User: A methionine on one helix of PhoU, a phosphate transport accessory protein from Gammaproteobacteria, catches my eye: three side chains of a 64-residue minibinder gather around it. Here are the sequences.

Target: MDSLNLNKHISGQFNAELESIRTQVMTMGGMVEQQLSDAITAMHNQDSDLAKRVIEGDKNVNMMEVAIDEACVRIIAKRQPTASDLRLVMVISKTIAELERIGDVADKICRTALEKFSSSISRCW

Starting binder: MREERKSFVKELLRFAFHIVDEAQEAKEIFDDDDGDDDDDIDDDIDEAIDAVEDLMEILEEEIE

Here is the predicted structure of the unmutated complex.
Amino acid sequence: MDSLNLNKHISGQFNAELESIRTQVMTMGGMVEQQLSDAITAMHNQDSDLAKRVIEGDKNVNMMEVAIDEACVRIIAKRQPTASDLRLVMVISKTIAELERIGDVADKICRTALEKFSSSISRCW
Amino acid sequence: MREERKSFVKELLRFAFHIVDEAQEAKEIFDDDDGDDDDDIDDDIDEAIDAVEDLMEILEEEIE
């Protein structure tokens, strides 16, 4: 068995897994940005349908956070990361936690909006 | 990895600045009226800004 060839293969798989995780983090970031923007729009325009879509969409944000966290744990358990790689994984873990908090805010804004819509709020700003 | 990590972190910082800008613009829209009605939306937007600022702090430590 050529151990040098095996080492190249393992390193390439590790880099591909990290790249996939980074892509997922950026995707999650884009989802959260859209969720917050839509929540603000829904409240401003009194758009009940958009508010409901944001609330439903927050479930996808939460699922993506879990998926990314599990991928990070898997890499740590299987790949013997260097201290530098571990720092990257820790940054990712903290990042997705904060992104999820922003998504939760978008959800709260939309729930508040739906409550105000049903109480016949007049435009008096 | 260190160059790729820094590039990724800088991309996230640019994204975070964009979210702060959107959130601050939203506060101006809802605070445009002096008739303050105990708007829970201001508190929620402030919470989002706080989360983004926490993220920026984490990311800035990774650059320097």

How does the binder sit?

Model: That is the target's Met26, touched by the binder's Phe8, Glu11 and Leu12. The binder lays two helices across a helical surface where hydrophobic patches are bordered by charges. All structures here are predictions, and the outcomes are computed from them rather than measured.

User: Each round edits the running best, initially the starting binder. What does A48E/E62Y do?

Model: The modelled interface holds about level. On helix 2, Glu48 gives up alanine's contact with the target's Val105 and forms a salt bridge with Arg101, but sits near the like-charged Glu98. Tyr62 trades a salt bridge with the target's Arg87 for packing on Arg87 and Leu88 and a hydrogen bond to the Ser84 backbone. The pose shifts, and neither edit is kept.

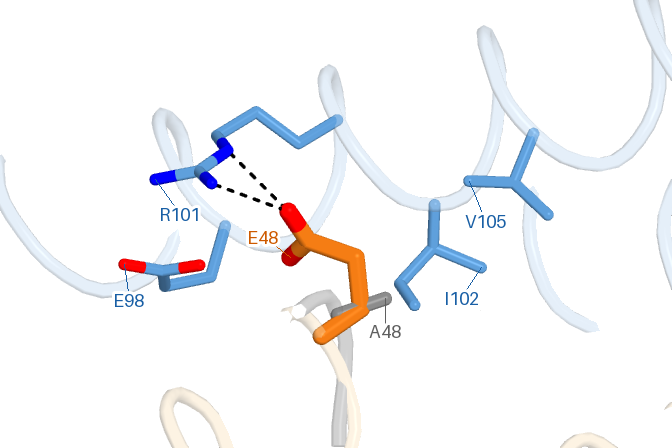
A48E with the old binder laid onto the new pose, showing the old side chain in gray, the new in orange, and the target's Glu98, Arg101, Ile102 and Val105 in blue. Throughout, dashed lines are the polar contacts of just the one model drawn; the discussion ignores those that don't recur across predictions.

User: What about L55N?

Model: This is expected to be a far weaker binder. Leu55, on helix 2, rests against the target's Thr95 and Glu98, and with asparagine there no reliable binding pose emerges. A shorter, polar side chain probably cannot replace leucine's hydrophobic packing.

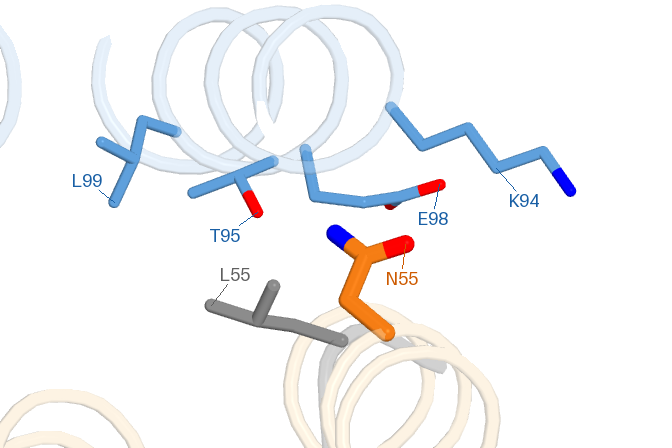
L55N laid onto the earlier design's pose, with the target's Lys94, Thr95, Glu98 and Leu99.

User: And E4Y, near the start of helix 1?

Model: It makes little predicted difference. Glu4's salt bridge with the target's Arg22 gives way to a tyrosine that lies against Arg22 and Leu88 and hydrogen bonds to the target's Glu19 and Leu18 backbone. The binder's Glu11 takes over the salt bridge, which may explain the even trade. Glu4 stays.

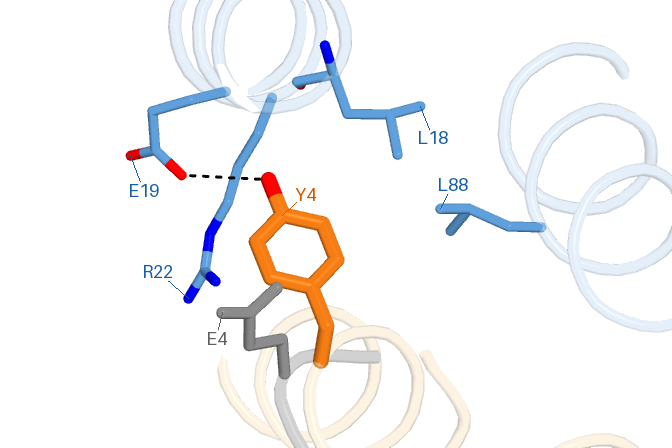
E4Y with the target's Leu18, Glu19, Arg22 and Leu88.

User: D54R reverses a charge. What follows?

Model: The modelled interface is essentially unchanged. Asp54 pairs with the target's Arg101 while sitting near Glu98; arginine pairs with Glu98 while sitting near Arg101. Either charge meets one partner and one like charge, and the edit is dropped.

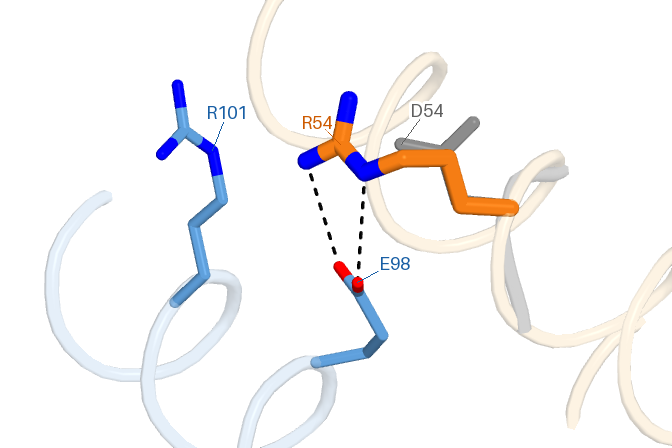
D54R with the target's Glu98 and Arg101.

User: How does E22N/A48M fare?

Model: A weaker binder is expected. The binder's Asn22 escapes the like charge of the target's Glu33 and touches Leu36 and Ile40, while Met48 reaches beyond Val105 to Leu36 and Ile102. However, the binder's Leu12 loses Thr95 and its Phe15 loses Leu99. Extra bulk may disturb the fit between the helices, though neither edit can be blamed alone.

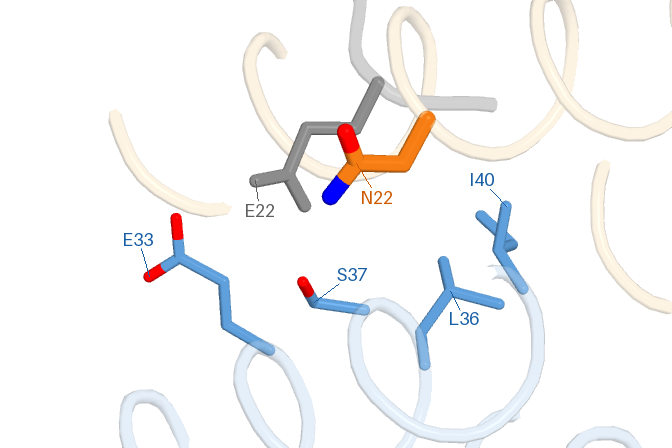
E22N with the target's Glu33, Leu36, Ser37 and Ile40.

User: What happens with I29G/E47A?

Model: The modelled interface deteriorates. Glycine loses Ile29's contact with the target's His44, and Ala47 still touches Val105 but cannot make Glu47's salt bridge with Lys108. Either loss could matter, as could glycine's tendency to loosen a helix.

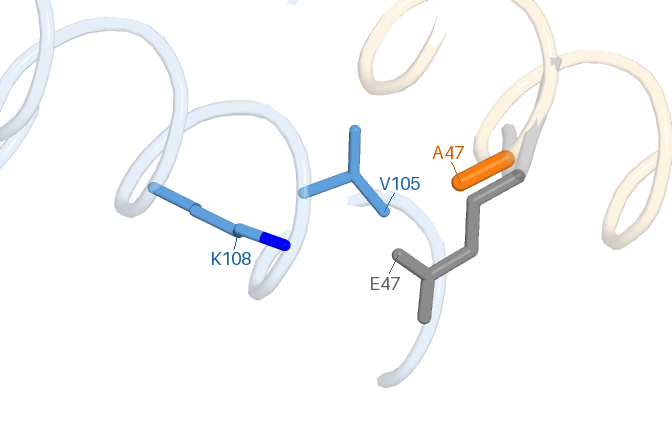
E47A with the target's Val105 and Lys108.

User: And A26G/D54N?

Model: This pair is expected to bind more weakly. Without its methyl group, binder position 26 only grazes the target's Ile40. Asn54 touches Glu98 without repulsion but gives up the salt bridge with Arg101, which the binder's Asp50 picks up. The two edits' effects cannot be separated.

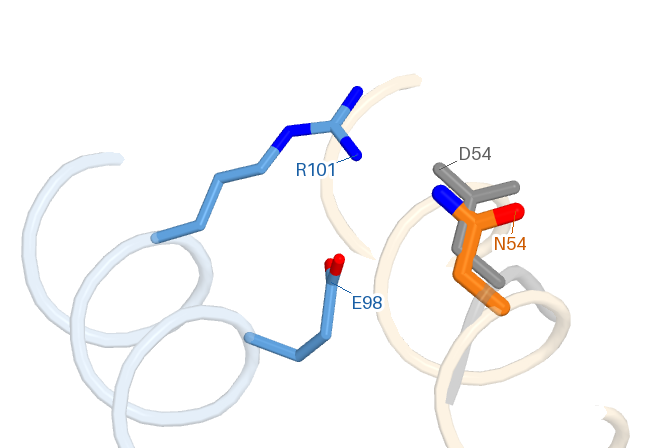
D54N with the target's Glu98 and Arg101.

User: What does I58S do toward the end of helix 2?

Model: It makes the modelled interface deteriorate. Ile58 lies against the target's Lys94, whereas serine hydrogen bonds to it, and several contacts along helix 1 rearrange. Lysine has a long hydrocarbon stem, and covering it seems worth more here than an exposed hydrogen bond.

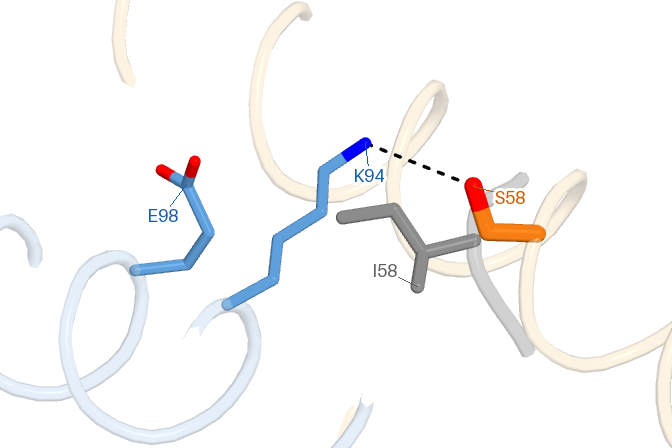
I58S with the target's Lys94 and Glu98.

User: How about E22R?

Model: The prediction is a weaker binder. Replacing the binder's Glu22 removes a like charge near the target's Glu33, but the arginine hydrogen bonds to Ser37 instead of pairing with Glu33. The binder's Phe30 also loses the target's His44. The local contacts look favorable and do not explain the decline.

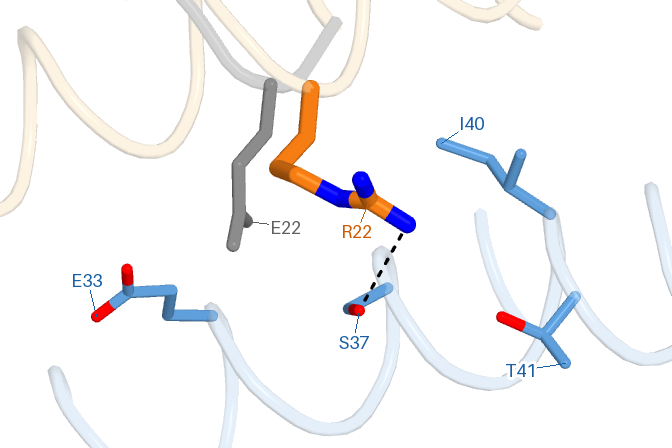
E22R with the target's Glu33, Ser37, Ile40 and Thr41.

User: D54E adds just one methylene. What is the result?

Model: The modelled interface deteriorates. Like aspartate, glutamate bridges to the target's Arg101 and sits near Glu98. The only contact lost is the distant one between the binder's Phe30 and the target's His44, so the cause is unclear.

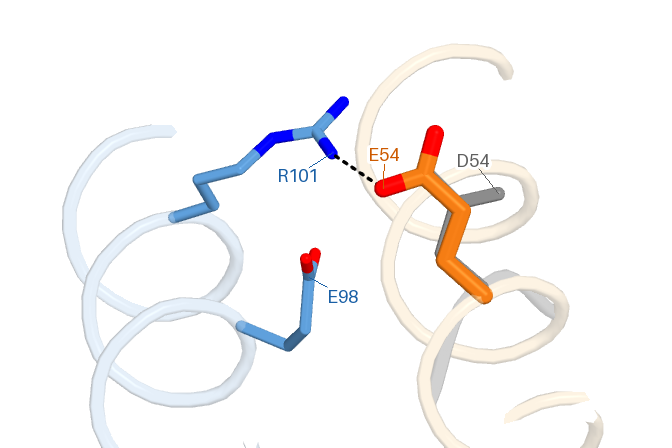
D54E with the target's Glu98 and Arg101.

User: What about H18R, in the middle of helix 1?

Model: Here the modelled interface improves. His18 hydrogen bonds to the target's Glu33 and rests against it; arginine keeps the packing and makes a salt bridge. A long, reliably positive side chain probably suits this acid better than a mostly neutral histidine. The H18R design becomes the running best.

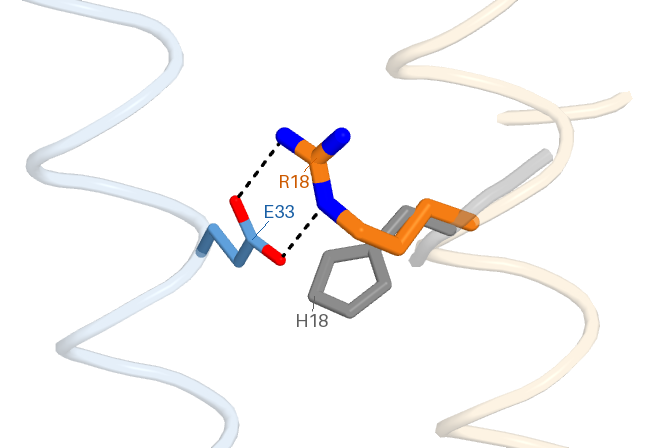
H18R with the target's Glu33.

User: With Arg18 in place, what does I19M do?

Model: It is expected to bind about as well as the running best. The binder's Ile19 touches only the target's Glu33, while methionine also reaches Val32, Leu36 and Ile102. The cost of ordering a flexible side chain may offset that wider reach. Ile19 stays.

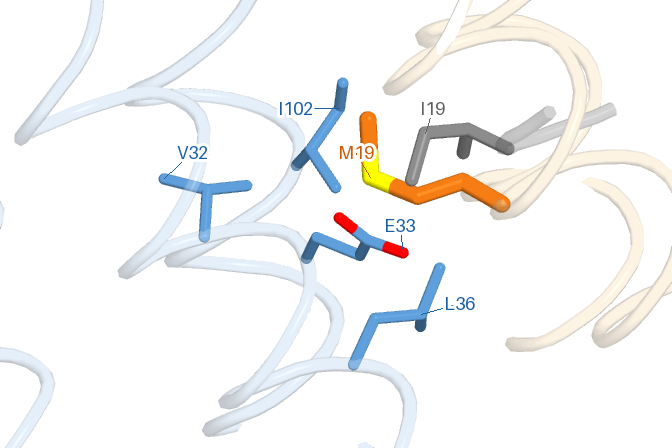
I19M with the target's Val32, Glu33, Leu36 and Ile102.

User: And D44S?

Model: The modelled interface hardly changes. In the running best, the binder's Asp44 forms a salt bridge with the target's Lys108 and touches Ile109; serine keeps only the latter contact. The bridge appears dispensable, perhaps because the binder's Glu47 also pairs with Lys108. The edit is not carried forward.

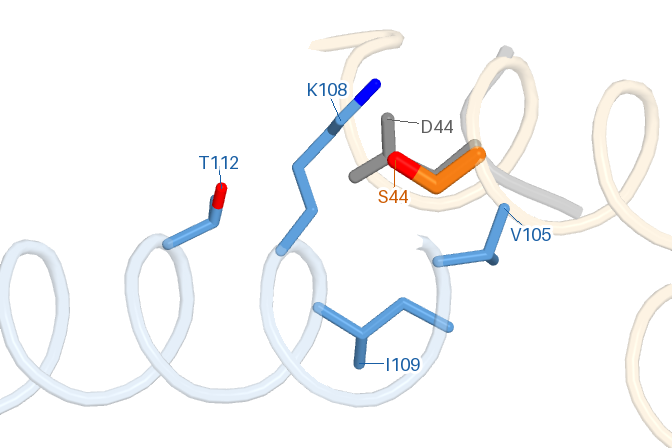
D44S with the target's Val105, Lys108, Ile109 and Thr112.

User: How does F15V/D38L turn out?

Model: A stronger binder is expected, and both edits join the running best. Val15 keeps phenylalanine's contact with the target's Gly29 but loses Leu99. Leu38, on helix 2, gives up aspartate's salt bridge with the target's Lys116 and only brushes it. Meanwhile, the binder's Asp37 settles against Lys116, and its Glu22 leaves Glu33 to hydrogen bond with Ser37. A smaller residue over Gly29 may let the helix seat better, but neither edit appears alone, so the credit belongs to the pair.

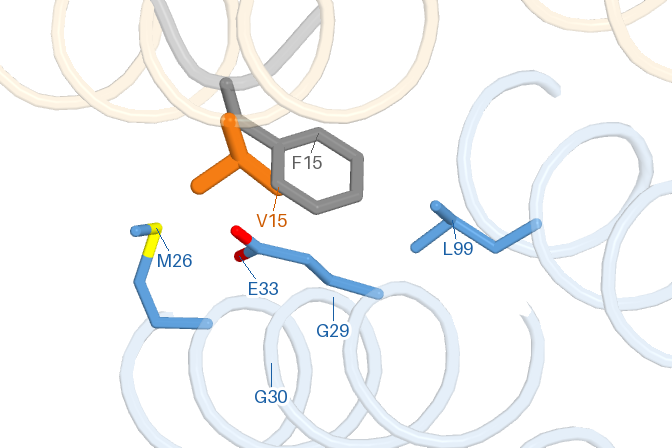
F15V with the target's Met26, Gly29, Gly30, Glu33 and Leu99.

User: What comes of F8D/R18I?

Model: The modelled interface deteriorates sharply, leaving no dependable pose. The binder's Phe8 nestles among the target's Arg22, Val25, Met26, Leu88 and Ile92, and aspartate would put a charge into that largely hydrophobic pocket. Isoleucine also cannot make Arg18's salt bridge with the target's Glu33. Both changes plausibly hurt, in unknown proportions.

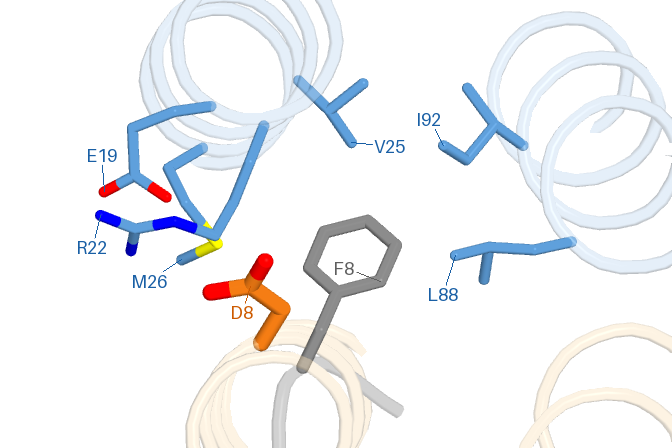
F8D with the target's Glu19, Arg22, Val25, Met26, Leu88 and Ile92.

User: What about V9Y/A23L, both on helix 1?

Model: Expected binding stays about the same. Val9 has no consistent contact, whereas tyrosine reaches the target's Leu88 and Val91. Leu23 rests on the target's Leu36, which alanine only skims. Losses elsewhere, including the binder's Glu22 bond to Ser37 and Phe30 contact with His44, may cancel these gains. Neither edit is kept.

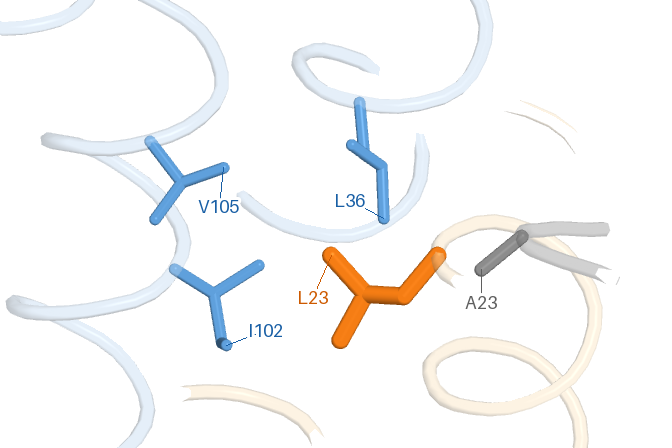
A23L with the target's Leu36, Ile102 and Val105.

User: And V9Y/D32A?

Model: Again the modelled interface holds steady, so the running best stands. Tyr9 reaches the same two target residues, while binder position 32, in the loop, makes no lasting contact as aspartate or alanine. In neither pairing does the added aromatic packing bring a net gain.

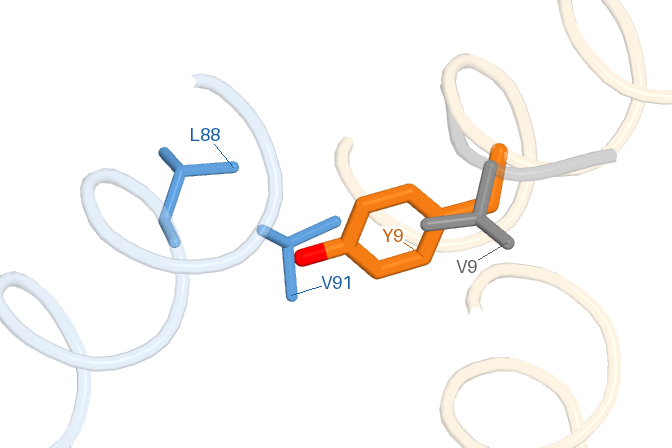
V9Y with the target's Leu88 and Val91.

User: What does K10E do?

Model: The binder is expected to be neither stronger nor weaker. Position 10, on helix 1, has no stable contact with the target in either form, which probably explains why reversing its charge is tolerated. The binder's Asp37 loses its salt bridge with Lys116 at no evident cost. Lys10 stays.

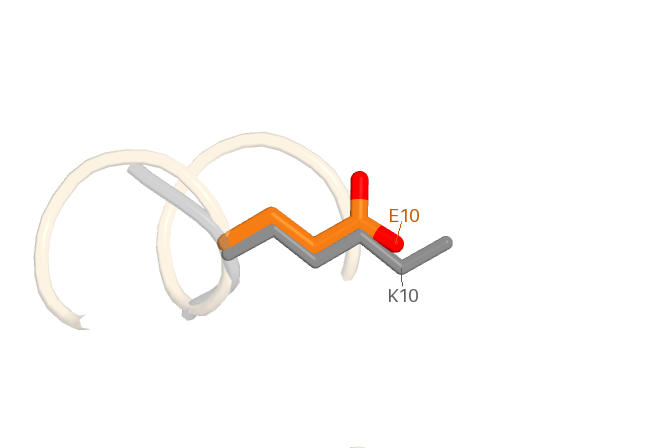
K10E, with no target residue close enough to be drawn.

User: Which design is best overall?

Model: The one carrying F15V/H18R/D38L. It has a confidently modelled interface and is expected to be a stronger binder than the starting design.

Its sequence: MREERKSFVKELLRVAFRIVDEAQEAKEIFDDDDGDDLDDIDDDIDEAIDAVEDLMEILEEEIE

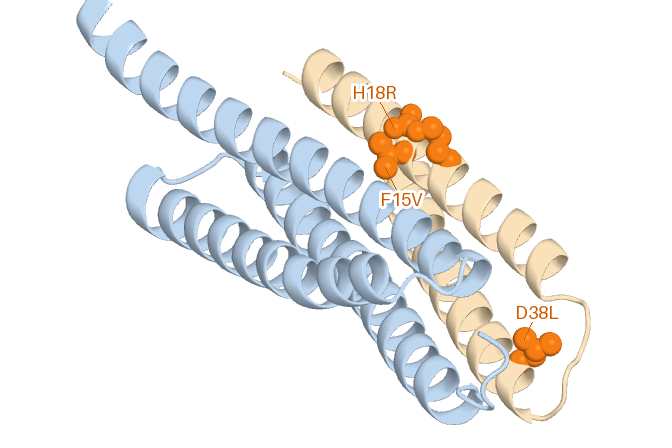
The whole final complex, with the target in pale blue, the binder in pale orange and the side chains that differ from the start as orange spheres.

User: So what does this target want from a binder?

Model: The predictions favor hydrophobic anchors with a few well-placed charges. On helix 2, they favor leucine at 55 against the target's Thr95 and Glu98, and isoleucine at 58 along Lys94. On helix 1, they favor arginine at 18 to pair with the target's Glu33. Those preferences each rest on a single edit.

Paired edits give softer support for an aromatic residue at binder position 8 in the pocket beside the target's Met26, and for valine at 15 over Gly29 together with leucine at 38. They also suggest keeping the binder's Ala26 against Ile40, Ile29 against His44 and Glu47 paired with Lys108. Glutamate remains the best residue seen at binder position 22, and aspartate or arginine serves at 54. Binder positions 4, 9, 10, 19, 32 and 44 tolerate the replacements tried.

The predictions argue against small polar or charged residues at the hydrophobic anchors, and against glycine where helix 1 meets the target. They also give no reason to add bulk just to touch more of the surface, since the larger side chains at binder positions 4, 9, 19, 23 and 48 bring no net modelled gain.